# Design review: an antibody Fv against Clostridium acyl carrier protein

The target is acyl carrier protein from Clostridium, a small helical protein that carries acyl chains during fatty acid synthesis. In this document, binding effects and structures alike are inferred by computation; none has been observed in an experiment.

Target: MNGGNNMNELEKKYREVLAERLEIDATEIDMKKSFPYDYDIDSLDTVGIMMQLEREFTITLDKENVEKIANVEDLYNLLVNTIDANSSQEA

Starting antibody: VH: QVQLQQSGAELVRPGTSVKMSCKAAGYVSTHSAAGWIKQRPGHGLEWIGDILADVGFVNYNEKFKVKATLTADTSSVTAYMQLSSLTSEDSAIYYCTRGDPSGLEYWGQGTLVTVSA VL: DIVMTQSPSSLAMSVGQKVTLSCKSSQSLLDNPWGRNALAWYQQKPGQSPKMLVYFASTRASGVPDRFIGSGSGTDFTLTISSVQAEDLADYFCQQAIGLTITFGAGTKLELK

Structure prediction before any mutation:
């Protein structure tokens, strides 16, 4: 069942993963902010976030593209696109 | 506020293995990486690899991929490195680190390994 | 692999002099599109572990004296000690962390003249 509520729930869970790994309150997560500039994390930390998302959502994220992830929204879009691609393949 | 305590010096023979430890005291995020650095006189600092213990990710410098094995025990906040098939070129001080790889804030005191026939 | 080249290899200075240490990388250290240089500076005194002085090229680590000034961008970086103190006599290393790799420069030895 696809709908706006599913997307809101996905974003909530994404924000929870980030908040836990960054050790900040989820309300401090801003989708436009940069991981290294605004949150002081680097590419290795980003891989750590991605692997936790893989676990939480039972998916495989393409870590070959970690260099293209500039901000919080970029990783979220990768997550959404991966989930959508898996759903299309199942249909 | 974080202190890294490494295991003691090792005097070992060529062809053997050695395993050293790095225990953190103080607050350490369960998501923080532990890293390892080799230092020989005249050769500077060489990065060996990093481990993210909570997700099971080990990131090796290709040069050390066969030589070194990184493991960790999250419950004791201890990182380990095993060096195999030791030669005289493995004689060095080995540092463990914690913090962001783009800025290594915490360093252990170093473990001296001497490989002698 | 990114090559980090430090110069000079050694330098003798008197207390109170201004020192400028150079670090050059074979590739840009701007973490595009991130906008930050992935470069750090470390001080190592004889018999001690390295100590971080600067990260992101120009951000001074906590507790590091104001006389340590990191600057530069892209491929060319400097560490300036505005007025050298006796306790600043050490080896100085730069370090890059682009992507998942870490590379150090060979170091600069700062000695008392």

Residues are numbered sequentially along each chain, so antibody numbers follow no standard scheme.

The site poses a mixed chemical problem. Target Leu44, Val47 and Met51 offer a greasy helical surface, but acidic residues surround it: Glu20, Glu23, Asp40, Asp42, Asp45 and Glu67. Arg21 adds an isolated positive charge. A binder has to bury the greasy part while satisfying the charges around it. In the starting model, heavy Leu52, Val55 and Phe57 and light Leu100 cover the greasy surface, heavy Tyr27 and Ser29 hydrogen-bond to target Glu23, and heavy Asp54 forms a salt bridge with target Arg21. This antibody is the first reference.

## 1. Heavy H31G with light R36I

Affinity of the binder for the target following H31G and R36I, with the starting antibody as reference, is predicted to decrease sharply. In the reference, heavy His31 hydrogen-bonds to and packs against target Glu20 and Arg21. Light Arg36 packs on target Tyr37, hydrogen-bonds to its backbone and forms a salt bridge with Asp40. The mutant yields no reliable pose, so its new contacts cannot be read. Both changes remove polar side chains, a plausible cause, but their effects cannot be separated. The reference stays.

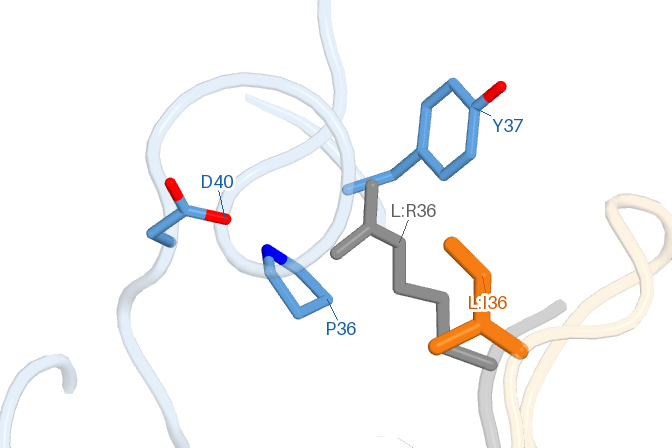
Light R36I laid onto the earlier design's pose, with the old side chain gray, the new one orange and target Pro36, Tyr37 and Asp40 blue. In every panel, a dashed line is a polar contact in that particular model; only those that persist from model to model count as bonds in the text.

## 2. Heavy D100K with light G99L

Following D100K and G99L, the complex with the target is predicted to be more stable. Heavy Asp100 packs on target Asp42 and sits near Asp42 and Asp45, like charges all. Lys100 instead forms a salt bridge with Asp45 and hydrogen-bonds to the backbone of Asp40. Light Gly99 and Leu99 both make only marginal contact, near target Glu67. Swapping repulsion for attraction probably helps, though the pair was not split. This mutant becomes the reference.

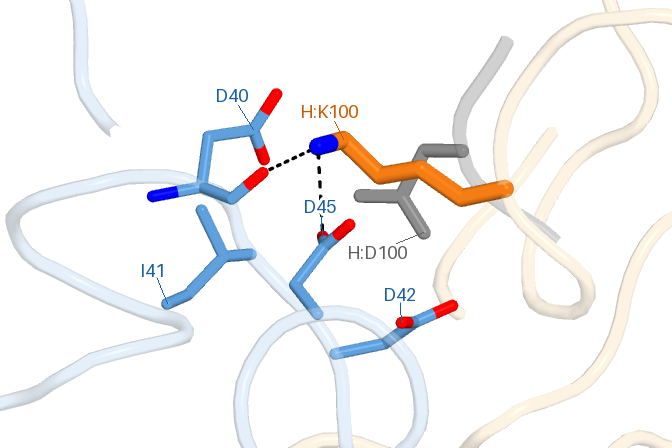
Heavy D100K beside target Asp40, Ile41, Asp42 and Asp45.

## 3. Heavy H31K with light W34Y

Within the binder, the H31K and W34Y changes are not predicted to alter its affinity for the target. Heavy Lys31 gains a salt bridge with target Glu20 but lies close to Arg21, a like charge. Light Trp34 packs on target Ser34, Pro36, Ile69 and Ala70; Tyr34 keeps only the Ala70 packing and adds a hydrogen bond from its own backbone to Ser34. Gains and losses may offset each other. The reference stays.

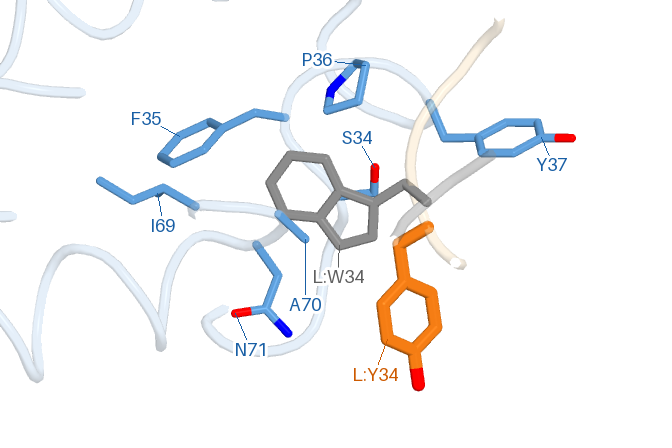
Light W34Y near target Ser34, Pro36, Ile69 and Ala70.

## 4. Heavy D50T with light D31G and R36T

Affinity of the binder for the target following D50T, D31G and R36T is predicted to be maintained relative to the reference. Heavy Thr50 packs on target Leu44, as Asp50 does. Light Asp31 sits near target Glu67, a like charge, and Gly31 removes that clash. Light Thr36 still packs on target Tyr37 but loses the salt bridge with Asp40. Relief at one position may balance loss at the other. The reference stays.

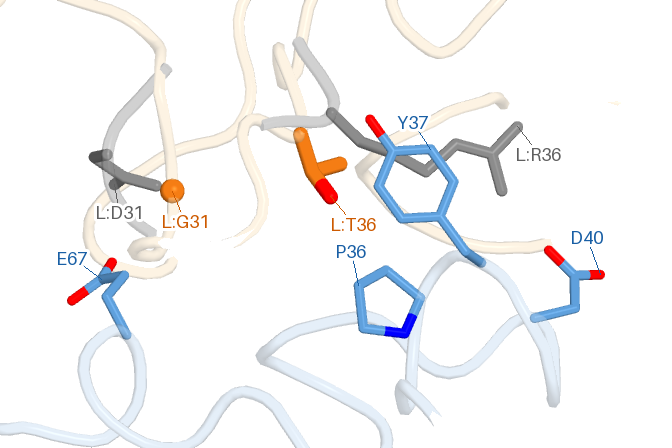
Light R36T and D31G near target Pro36, Tyr37, Asp40 and Glu67.

## 5. Heavy L52Y

Following L52Y, the complex with the target is predicted to be less stable. Heavy Tyr52 keeps the packing of Leu52 on target Leu44 and even adds a hydrogen bond to Asp45. Meanwhile, neighbouring heavy Asp50 loses its own packing on Leu44. The larger ring may crowd this spot, but the contacts alone do not settle the matter. The reference stays.

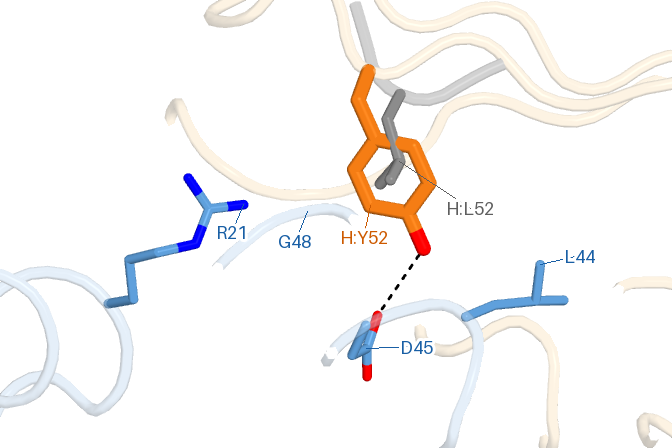
Heavy L52Y near target Leu44, Asp45 and Gly48.

## 6. Heavy H31S

Within the binder, the H31S change is predicted to decrease its affinity for the target. Heavy His31 hydrogen-bonds to both target Glu20 and Arg21 and packs on both; Ser31 retains only packing on Arg21. Serine is probably too small to replace what histidine does here. The reference stays.

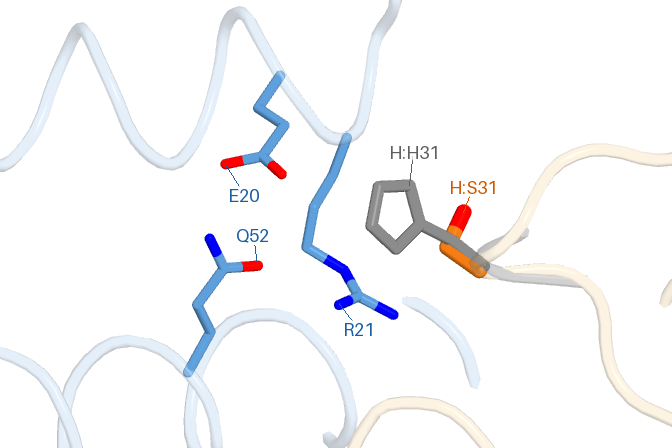
Heavy H31S near target Glu20, Arg21 and Gln52.

## 7. Light W34Y

Affinity of the binder for the target following W34Y, made here without a partner, is predicted to increase over the reference. Light Tyr34 gives up the Trp34 packing on target Pro36 and Ile69, keeps Ala70, and hydrogen-bonds to Ser34 through its backbone. Nearby, light Asn32 now packs on target Ala70 and light Leu100 on Val66. The smaller ring may let these neighbours settle, though the contacts at position 34 itself do not explain the gain. This mutant becomes the reference.

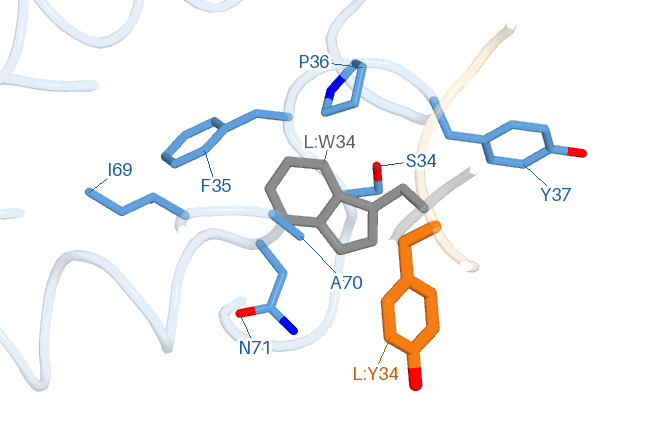
Light W34Y, as a single change, near target Ser34, Pro36, Ile69 and Ala70.

## 8. Light L100N

Following L100N, the complex with the target is predicted to be less stable. Light Leu100 packs on target Ser43, Leu44, Val47 and Val66, and its backbone hydrogen-bonds to Glu67. Asn100 touches the same four residues only loosely, and the backbone bond disappears. A polar amide likely suits this greasy patch poorly. The reference stays.

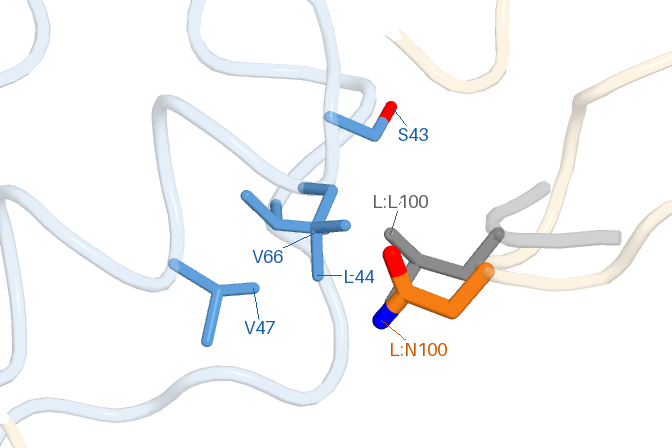
Light L100N near target Ser43, Leu44, Val47 and Val66.

## 9. Heavy Y27R, V55L and K100N

Within the binder, the Y27R, V55L and K100N changes are predicted to decrease its affinity for the target by a large margin. Heavy Tyr27 hydrogen-bonds to target Glu23; Arg27 finds no lasting partner. Heavy Leu55 packs on target Met51, as Val55 does, and also on Gly48. Heavy Asn100 keeps a hydrogen bond to the backbone of Asp40 but, being neutral, cannot keep the salt bridge with Asp45. That loss may contribute, but three changes share the result. The reference stays.

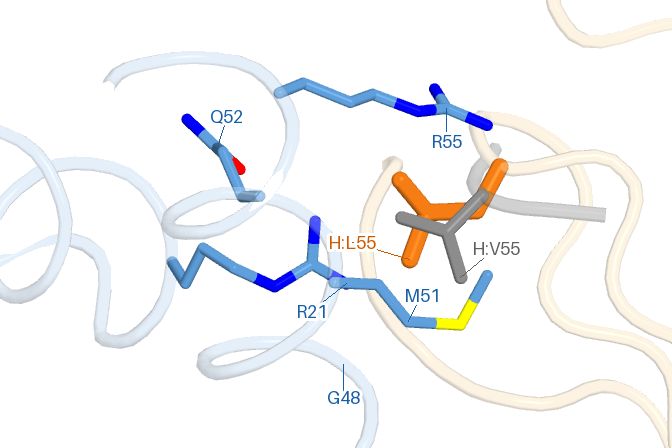
Heavy V55L near target Gly48, Met51 and Arg55.

## 10. Light L30S, D31E and R36K

Affinity of the binder for the target following L30S, D31E and R36K is predicted to increase over the reference. Neither Leu30 nor Ser30 holds a steady contact, and Glu31 loses the faint touch of Asp31 on target Glu67. Light Lys36 keeps the salt bridge with target Asp40 and the packing on Tyr37, and adds a hydrogen bond to the backbone of Pro36. Light Tyr34 now packs on target Pro36 and Asp42. Retaining a positive charge at position 36 fits the result, but no single change can claim it. This mutant becomes the reference.

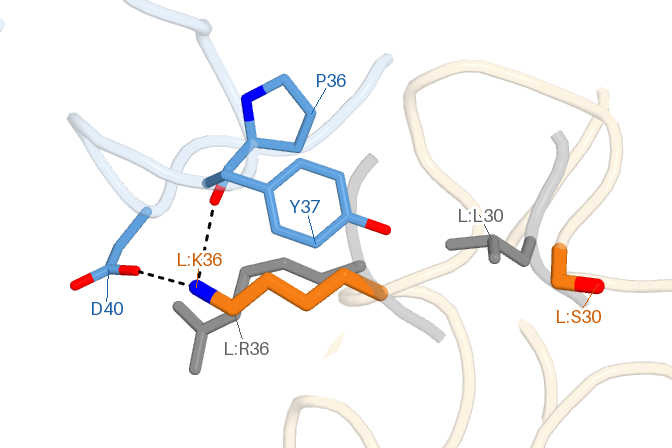
Light R36K and L30S near target Pro36, Tyr37 and Asp40.

## 11. Light F56Y

Following F56Y, the complex with the target is predicted to be less stable. Light Phe56 only grazes target Asp40, and Tyr56 only grazes Asp40 and Asp42. The visible losses are at light Tyr34, which no longer packs on target Asp42, Ser43 and Glu67. These may account for the drop, but the contacts do not show how position 56 causes them. The reference stays.

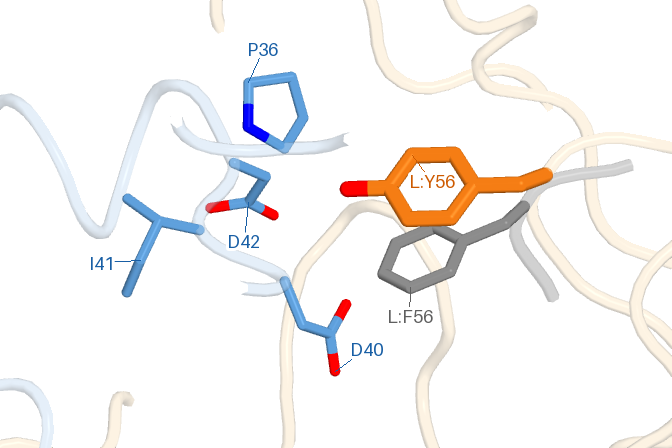
Light F56Y near target Pro36, Asp40, Ile41 and Asp42.

## 12. Heavy S29H with light K36F

Within the binder, the S29H and K36F changes are predicted to decrease its affinity for the target. Heavy His29 packs on target Glu23 where Ser29 hydrogen-bonds to it. Light Phe36 packs on target Pro36 and Tyr37 but loses the salt bridge with Asp40, which an uncharged ring cannot form. That loss is a likely contributor, though the two changes are not separated. The reference stays.

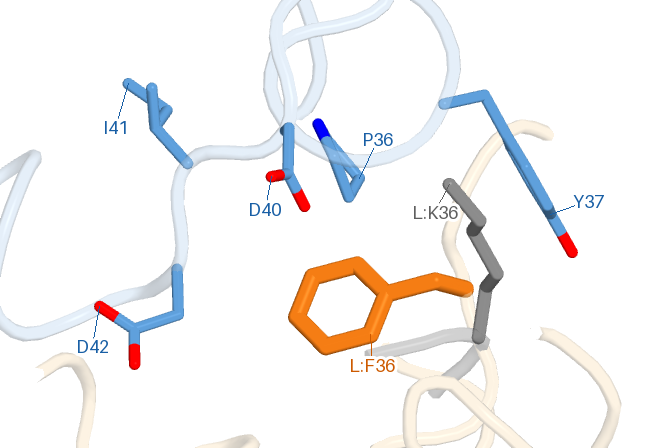
Light K36F near target Pro36, Tyr37 and Asp40.

## 13. Heavy H31Q with V55L

Affinity of the binder for the target following H31Q and V55L is predicted to fall far below that of the reference. Heavy Gln31 packs on target Arg21 and hydrogen-bonds to its backbone, but loses all contact with Glu20. Heavy Leu55 packs on target Gly48 and Arg55 as well as Met51. The extra packing evidently does not compensate; the lost Glu20 contact may matter, but the pair leaves this open. The reference stays.

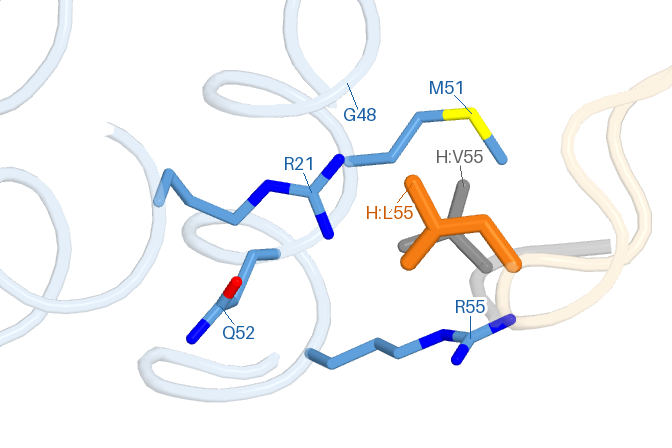
Heavy V55L, paired with H31Q, near target Gly48, Met51 and Arg55.

## 14. Heavy D50R and F57Y with light K36I

Following D50R, F57Y and K36I, the complex with the target is predicted to be far less stable. Heavy Arg50 gains a salt bridge with target Asp42, and heavy Tyr57 packs on the same Leu44, Val47 and Met51 as Phe57. Light Ile36, however, cannot replace the salt bridge of Lys36 with target Asp40, and light Tyr34 loses its hydrogen bond to Thr46. The lost charge pair may weigh more than the new one, but the shares are unknown. The reference stays.

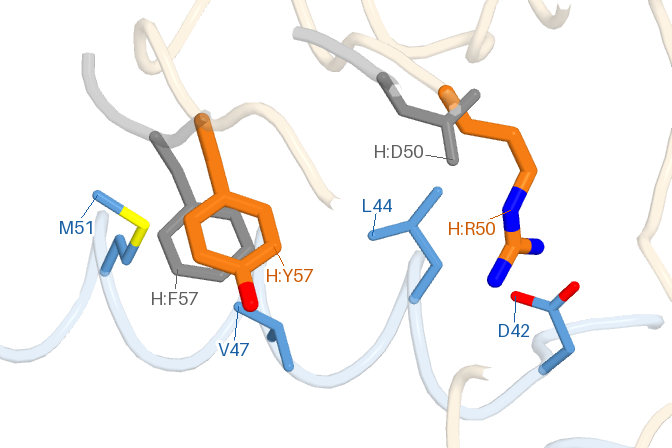
Heavy F57Y and D50R near target Asp42, Leu44, Val47 and Met51.

## 15. Heavy D54N with light P33V and L100F

Within the binder, the D54N, P33V and L100F changes are predicted to decrease its affinity for the target by a large margin. Heavy Asn54 keeps its backbone hydrogen bond to target Arg55 but, being neutral, loses the salt bridge with Arg21. Light Val33 packs on target Ala70 just as Pro33 does. Light Phe100 covers the same patch as Leu100 without its backbone bond to Glu67. The missing Arg21 pair is a plausible cause, not an isolated one. The reference stays.

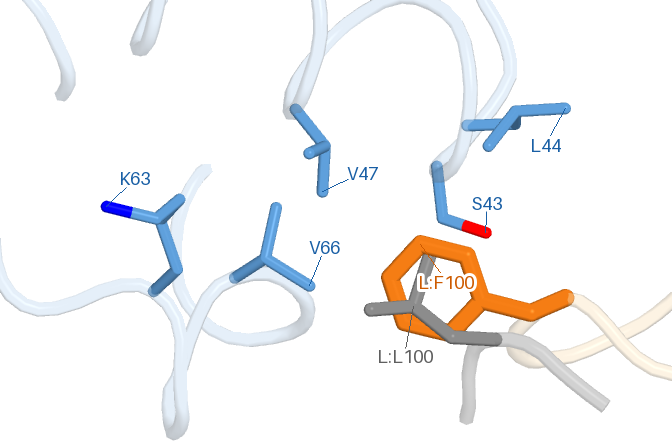
Light L100F near target Ser43, Leu44, Val47 and Val66.

## The best design and what the target wants

The mutant from section 10 stands as the best design. It carries heavy D100K and light L30S, D31E, W34Y, R36K and G99L, and its predicted affinity is far above that of the starting antibody. Confidence in its modelled interface is moderate.

Best design: VH: QVQLQQSGAELVRPGTSVKMSCKAAGYVSTHSAAGWIKQRPGHGLEWIGDILADVGFVNYNEKFKVKATLTADTSSVTAYMQLSSLTSEDSAIYYCTRGKPSGLEYWGQGTLVTVSA VL: DIVMTQSPSSLAMSVGQKVTLSCKSSQSLSENPYGKNALAWYQQKPGQSPKMLVYFASTRASGVPDRFIGSGSGTDFTLTISSVQAEDLADYFCQQAILLTITFGAGTKLELK

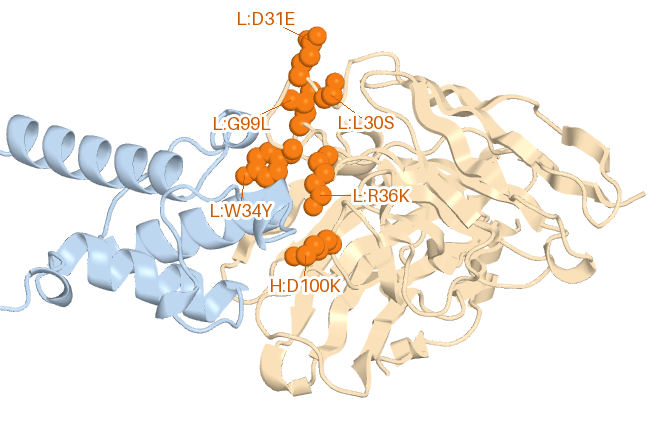
The whole complex, with the target pale blue, the binder pale orange and the side chains that differ from the start shown as orange spheres.

The predictions favor a greasy core framed by matched charges. Light Leu100 carries the core: asparagine alone weakens it, and phenylalanine appears only in a losing combination. Heavy Leu52 is preferred to tyrosine. Heavy Val55 and Phe57 also cover the core, but their replacements were never tested alone.

Around the core, positive side chains suit the acidic rim. Lysine at heavy 100 is favored over aspartate and probably over asparagine, though always in combinations. At light 36, lysine or arginine looks best: isoleucine and phenylalanine occur only in losing mutants, while threonine came through one combination without loss. Heavy Asp54 likely serves target Arg21.

Heavy His31 is best kept; serine alone is worse, glycine and glutamine fall in combinations, and lysine shows no benefit. Light 34 wants tyrosine rather than tryptophan, and light 56 phenylalanine rather than tyrosine. What to avoid is negative charge facing Asp42 and Asp45, neutral side chains opposite Asp40, and polar ones against Leu44 and Val47.